Client: My target is a DUF4232 domain-containing protein from Streptomyces: MNYMVLEVNNHAGVDCNMPGFPRLRFDDAQAATPVYEDSKPQAVVTLAPGETAYAAIRTSSADGSGQNGYKATSLEVFLEGSDDSKSVELPGGSVYIDENAQVTYWQSDLSNALD

My starting nanobody, numbered sequentially along the chain, is: EVQLVESGGGLVQAGDSLRLSCTASGRISRRRAIAWFRQAPGKEREFVSVIYRRRGLADYADSVRGRFSISADSAKNTVYLQMNSLKPEDTAVYYCAVAKEGDYDRYRSEGGYAHWGQGTQVTVSS

Here is the predicted structure of the unmutated complex.
Amino acid sequence: MNYMVLEVNNHAGVDCNMPGFPRLRFDDAQAATPVYEDSKPQAVVTLAPGETAYAAIRTSSADGSGQNGYKATSLEVFLEGSDDSKSVELPGGSVYIDENAQVTYWQSDLSNALD
Amino acid sequence: EVQLVESGGGLVQAGDSLRLSCTASGRISRRRAIAWFRQAPGKEREFVSVIYRRRGLADYADSVRGRFSISADSAKNTVYLQMNSLKPEDTAVYYCAVAKEGDYDRYRSEGGYAHWGQGTQVTVSS
Repeated sequence: MNYMVLEVNNHAGVDCNMPGFPRLRFDDAQAATPVYEDSKPQAVVTLAPGETAYAAIRTSSADGSGQNGYKATSLEVFLEGSDDSKSVELPGGSVYIDENAQVTYWQSDLSNALD
Repeated sequence: EVQLVESGGGLVQAGDSLRLSCTASGRISRRRAIAWFRQAPGKEREFVSVIYRRRGLADYADSVRGRFSISADSAKNTVYLQMNSLKPEDTAVYYCAVAKEGDYDRYRSEGGYAHWGQGTQVTVSS
């Protein structure tokens, strides 16, 4: 598997906007994971109470053509407009990351994140 | 109507490699995933691998992870399954199929797929 999906659920009693994309830091990486610009939604995703937003992270090329790959053991996620990060548990404790890593903008549907 | 044709099956020894091909006879939207399934005698058809061709996102069944690799060649309208370190347990008829439109949630279930090919036999002797 060369991808992961981030999910954010709106537990508040009011609508919540999800602008932009999650900023990701794998281990001590100095640069954030690049965004897949073609995933930019036509309008900012808004979550009603109980709704979920999705972002897909491609961690590496499926064909192994990526360079400077390494095994990351931690992931920090920063939401737009927040100084706080959240640590996300990696499936299996680690993930292979290469130069072809990218993350989508927030999406209202899982299918749009995986597209 | 789209038709899928599998090829590349055969008889090999344990530890050998094979590459299967799945070629579409018509146009398939790039948004629709393509998957490989397999069926051993007396068993149900089981998920092997899937590719979302637009961005090259791929997933595998645990039994083949690290040994099999899925890829696509859009110019040839073909999806490949590279099978390395083959084991007798990999003996099966291998099928490819395309995900039903808008049905991304069921990518590991055969019910999420349509336009099944006729299959290609892979036999791995010990």

Consultant: Every structure and binding effect I describe is a computed prediction, not a measurement.

Client: Quick sanity check on R55F + G112A: gain, loss, or wash?

Consultant: A large predicted gain, and the new running best. The starting nanobody has no convincing docked position. Now Phe55, in CDR2, nestles against target Tyr36, Ala56, Arg58, Gln102 and Thr104, and its backbone hydrogen-bonds to that arginine. Ala112, in CDR3, makes no lasting contact. An aromatic ring plausibly suits this patch better than a positive charge beside target Arg58, though neither mutation is tested alone.

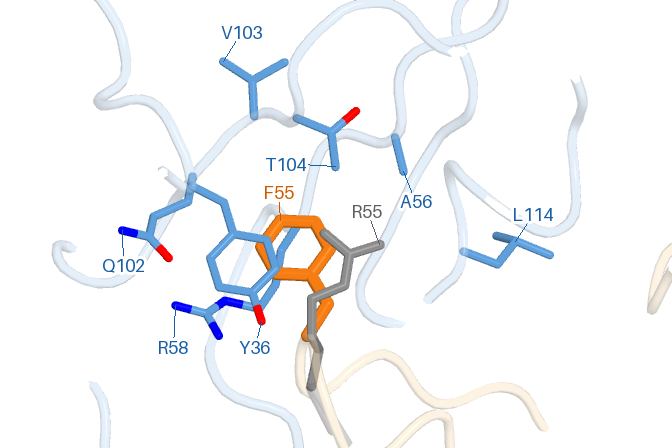
R55F near target Tyr36, Ala56, Arg58, Gln102 and Thr104, with the old side chain gray, the new one orange and target residues blue. The close-ups each come from a single predicted structure, whose polar contacts are dashed; a bond that most other predictions lack is treated as absent in the text.

Client: Is the R54N + A58T variant worth synthesizing if my goal is tighter binding?

Consultant: No, it is predicted to bind far worse, with no reliable pose. In the running best, CDR2's Arg54 hydrogen-bonds to the backbone of target Asp38 and Asp115, while binder Ala58 makes backbone hydrogen bonds with target Asn2. Asparagine may be too short to replace arginine, or branched threonine may disturb the backbone pairing.

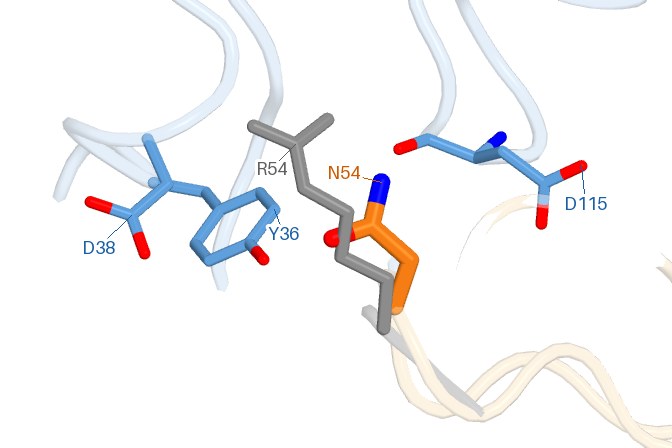
R54N laid onto the earlier pose, with target Tyr36, Asp38 and Asp115.

Client: In which direction does Y52S + L57I + D103R push binding?

Consultant: Steeply downward in the prediction, and the docking becomes uncertain. In CDR2, Tyr52 rests on target Leu114, and Leu57 on target Tyr3, Arg58 and Leu114. CDR3's Asp103 only grazes target Ser111. Shrinking one side chain and reshaping its neighbor could undo the hydrophobic packing, but the new arginine may also contribute.

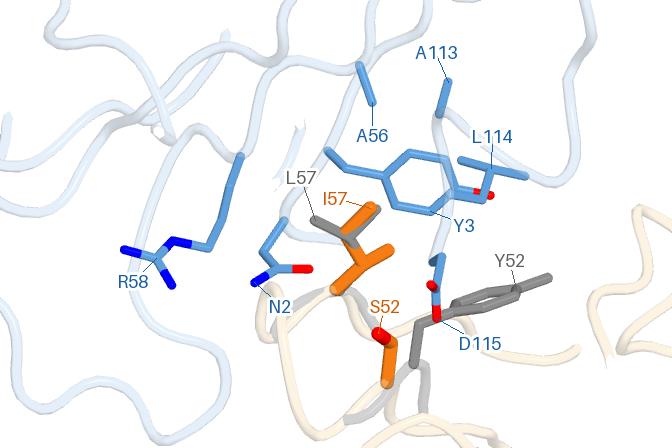
L57I and Y52S with target Tyr3, Arg58, Leu114 and nearby residues.

Client: Is G102Q + Y104L a gain, a loss, or a wash?

Consultant: A predicted loss. In CDR3, Gly102 brushes target Ser111, and Tyr104 lies against target Ser111 and Asp115. Neither replacement holds a steady contact, which suggests this stretch of the loop no longer fits as closely against the target.

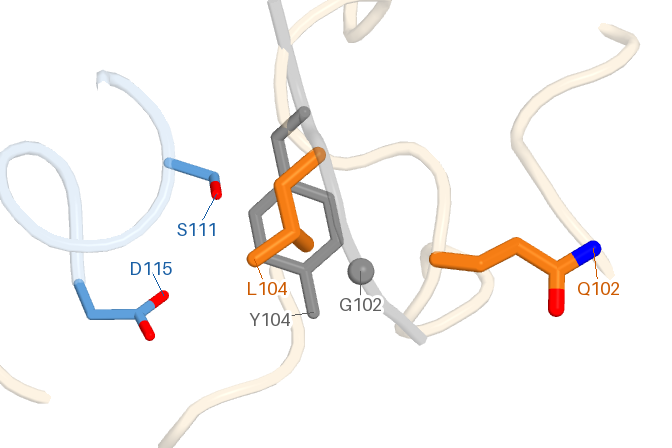
Y104L and G102Q with target Ser111 and Asp115.

Client: Would L57M + G102N be worth making?

Consultant: No, expect much weaker binding; no dependable pose emerges. Methionine keeps binder position 57 hydrophobic but may not match leucine's fit among target Tyr3, Arg58 and Leu114. Binder Gly102 also gains a side chain again, possibly crowding the approach to target Ser111. Either could be responsible.

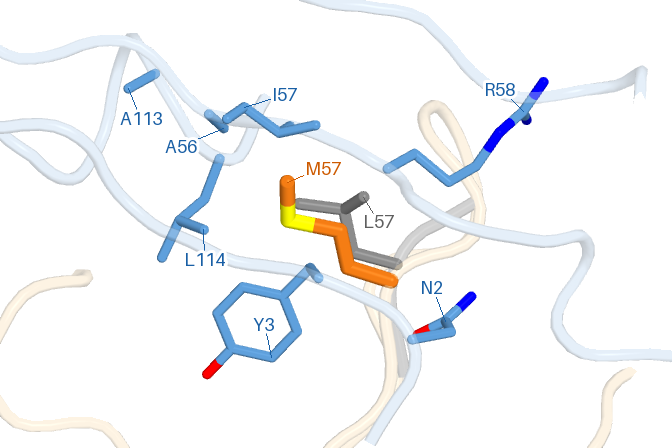
L57M with target Tyr3, Arg58, Leu114 and nearby residues.

Client: Which way does A58H + D103H move binding?

Consultant: Nowhere much, by prediction, so the running best stays. Binder His58 keeps a backbone hydrogen bond to target Asn2 and adds packing with target Met1, Asn2 and Ala62. Binder His103 trades a faint touch on target Ser111 for a hydrogen bond to target Asn112. The extra contacts bring no net benefit.

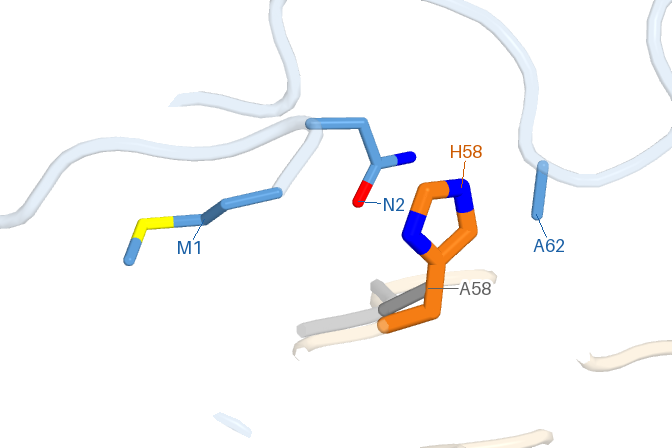
A58H with target Met1, Asn2 and Ala62.

Client: Quick check on Y52H + R54G: gain, loss, or wash?

Consultant: A computed loss. Binder His52 still leans on target Leu114, and Gly54 keeps the backbone hydrogen bond to target Tyr36. What disappears is the arginine side chain's bonding to the backbone of target Asp38 and Asp115. That is a plausible cause, although histidine may share the blame.

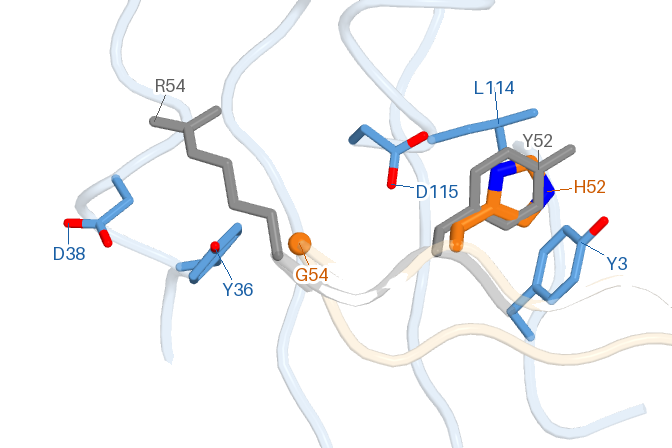
R54G and Y52H with target Tyr3, Tyr36, Asp38, Leu114 and Asp115.

Client: Is R30D + D103S + Y104A worth synthesizing?

Consultant: Yes, it is predicted to bind better and becomes the running best. Where Tyr104 lay on target Ser111 and Asp115, Ala104 packs against Ser111 and Leu114. The backbones of binder Ala104 and Gly102 both gain hydrogen bonds to Ser111. Binder Ser103 still only skims that serine, CDR1's position 30 gives up a faint contact with target Asp115, and binder Ala58 loses its backbone-to-backbone bond with target Asn2. Smaller side chains may let CDR3 settle closer, but the credit belongs to the set.

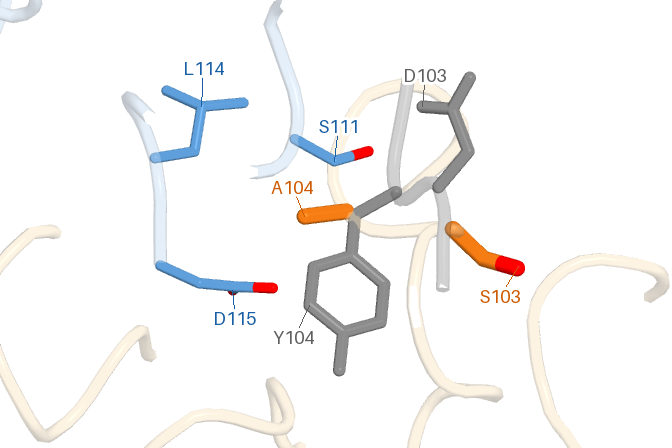
Y104A and D103S with target Ser111, Leu114 and Asp115.

Client: In which direction does A33P + K100R push binding?

Consultant: It stays about level in the prediction, so neither is kept. CDR1's Pro33 reaches target Asp115, which alanine does not, and binder Arg54 shifts its packing from target Asp38 to Asp115. CDR3's position 100 makes no steady contact as either lysine or arginine.

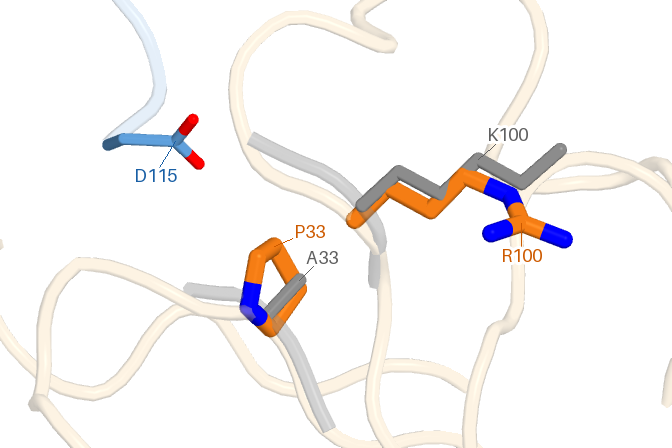
A33P and K100R with target Asp115.

Client: Gain, loss, or wash for Y52I + R54Y + F55Y?

Consultant: A large predicted loss, with no trustworthy pose. Three CDR2 contacts change at once: Tyr52 on target Leu114, Arg54 at target Asp38 and Asp115, and Phe55 in its patch, which now includes target Val103. Tyrosine cannot reproduce arginine's hydrogen bonding, and an added hydroxyl at 55 may be hard to bury, but the effects are inseparable.

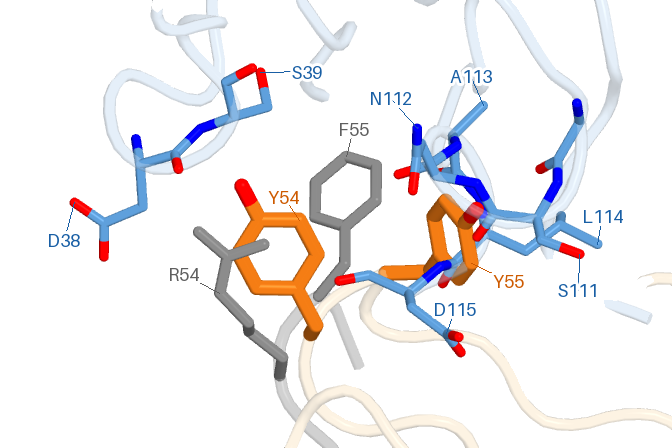
F55Y and R54Y laid onto the earlier pose, with target Asp38, Ser39 and Leu110 through Asp115.

Client: Should I make F55W + Y107L for tighter binding?

Consultant: No, modelled binding is far worse and the nanobody finds no settled position. Tryptophan may be too large for the space Phe55 fills between target Tyr36, Arg58 and Thr104. CDR3 also loses Tyr107, which lightly touches target Met1 and Tyr3, so size at 55 is only one explanation.

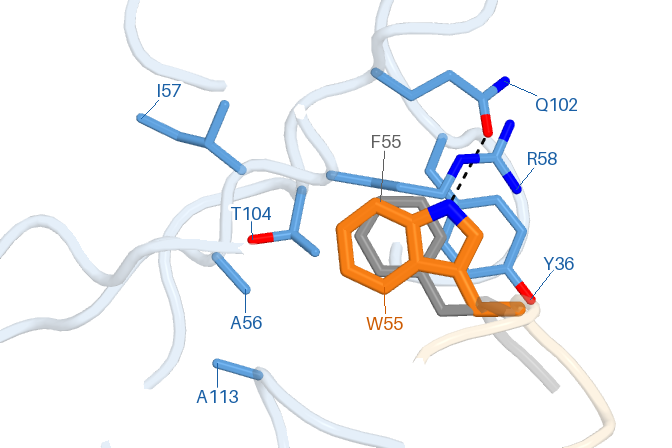
F55W with target Tyr36, Ala56, Arg58, Gln102, Thr104 and nearby residues.

Client: Where does G56R + S103R take binding?

Consultant: Sharply downward, according to the prediction, though a pose survives. CDR2's position 56 keeps its backbone hydrogen bond to target Asn2, but binder Arg103 loses touch with target Ser111. Binder Ala104's bond to Ser111 and Arg54's packing on target Asp38 also go. Added bulk may displace the loops, and Arg56 could be repelled by target Arg58.

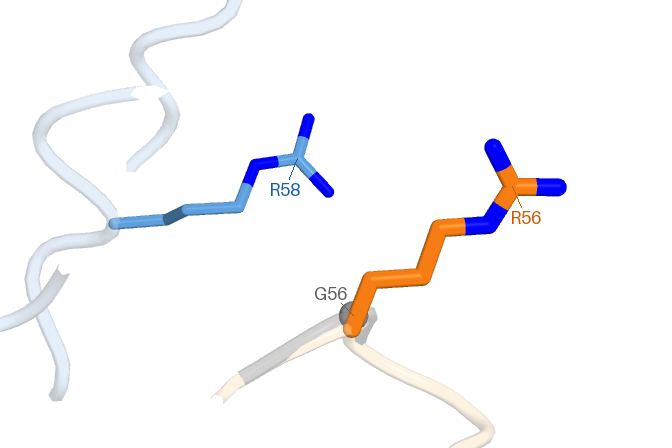
G56R with target Arg58.

Client: Sanity check on Y52N + A58V: gain, loss, or wash?

Consultant: A heavy predicted loss, without a credible pose. Polar asparagine is probably a poor substitute for binder Tyr52 against target Leu114. At binder position 58, whose backbone bonds to target Asn2, valine branches close to the main chain, as threonine does. Since histidine is tolerated, shape may matter more than size there, though neither branched residue appears alone.

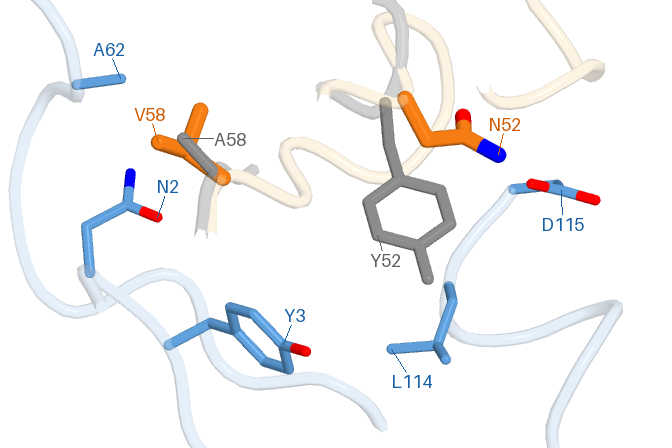
A58V and Y52N laid onto the earlier pose, with target Asn2, Tyr3, Ala62, Leu114 and Asp115.

Client: Is the Y52L + A114I variant worth synthesizing?

Consultant: Yes, predicted binding improves, making it the running best. Binder Leu52 actually touches target Leu114 less than tyrosine does, and CDR3's position 114 has no steady contact before or after. The gains appear elsewhere: binder Tyr107 now packs against and hydrogen-bonds to target Tyr3, and binder Arg54 packs on target Asp115. The loops may be resettling, but the contacts don't reveal which mutation drives it.

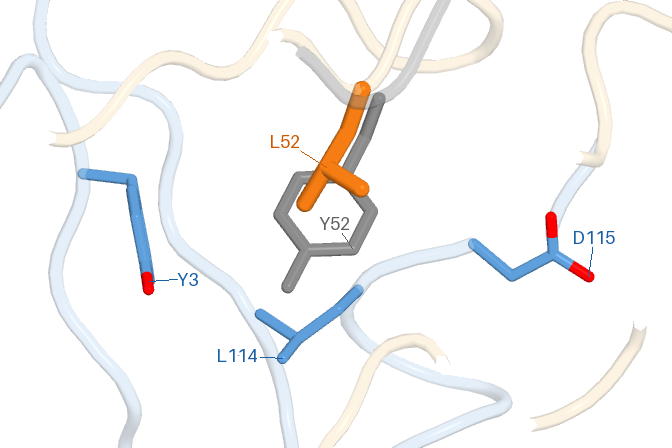
Y52L with target Tyr3, Leu114 and Asp115.

Client: In which direction does I34V + K100R + R108L push binding?

Consultant: Neither way; computed binding is about the same, and the running best stands. Position 34 in CDR1 and positions 100 and 108 in CDR3 make no lasting target contact with either side chain, consistent with their small effect together.

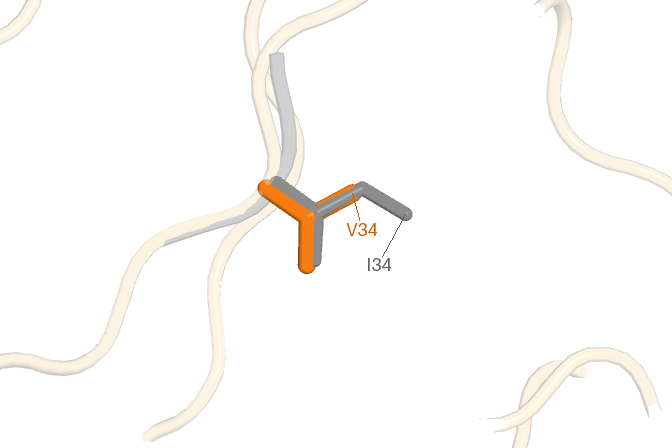
I34V, with no target residue close enough to draw.

Client: And L57D + D105A: gain, loss, or wash?

Consultant: A large predicted loss, and no clear pose remains. Aspartate puts a charge where binder Leu57 packs against target Tyr3, Arg58 and Leu114, probably costly even with an arginine nearby. Alanine also trims CDR3's Asp105, which rests on target Leu110 and Ser111. Both contact areas may suffer.

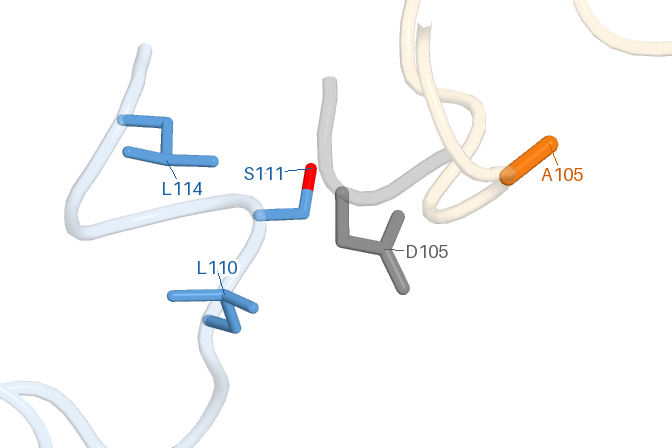
D105A laid onto the earlier pose, with target Leu110, Ser111 and Leu114.

Client: Which design comes out best overall?

Consultant: The one carrying R30D + Y52L + R55F + D103S + Y104A + G112A + A114I. It is predicted to bind far better than the start, with a confidently modelled interface: EVQLVESGGGLVQAGDSLRLSCTASGRISDRRAIAWFRQAPGKEREFVSVILRRFGLADYADSVRGRFSISADSAKNTVYLQMNSLKPEDTAVYYCAVAKEGSADRYRSEGAYIHWGQGTQVTVSS

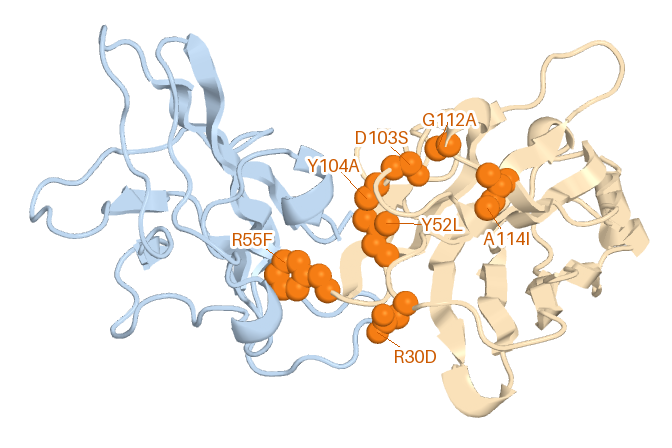
The final complex, target pale blue and binder pale orange, with side chains that differ from the start as orange spheres.

Client: So what does this target want from a binder?

Consultant: The predictions favor an interface centered on CDR2. That means phenylalanine at 55 against target Tyr36, Ala56, Arg58 and Gln102 through Thr104, leucine at 57 against target Tyr3, Arg58 and Leu114, and arginine at 54 reaching target Asp38 and Asp115. The backbones of binder Gly56 and Ala58 bond to target Asn2, with binder Asp59 on target Met1. Leucine suits binder position 52, at least alongside Ile114.

In CDR3, they favor small residues at 102 through 104 near target Ser111, Asp105 against target Leu110 and Ser111, and Tyr107 bonding to target Tyr3.

They argue against replacing the binder's Arg54, Phe55, Leu57 or Gly102, even with close relatives, and against polar substitutes at 52, threonine or valine at 58, and arginine at 56 or 103. Every trial combines mutations, so these preferences are inferences from patterns rather than isolated effects.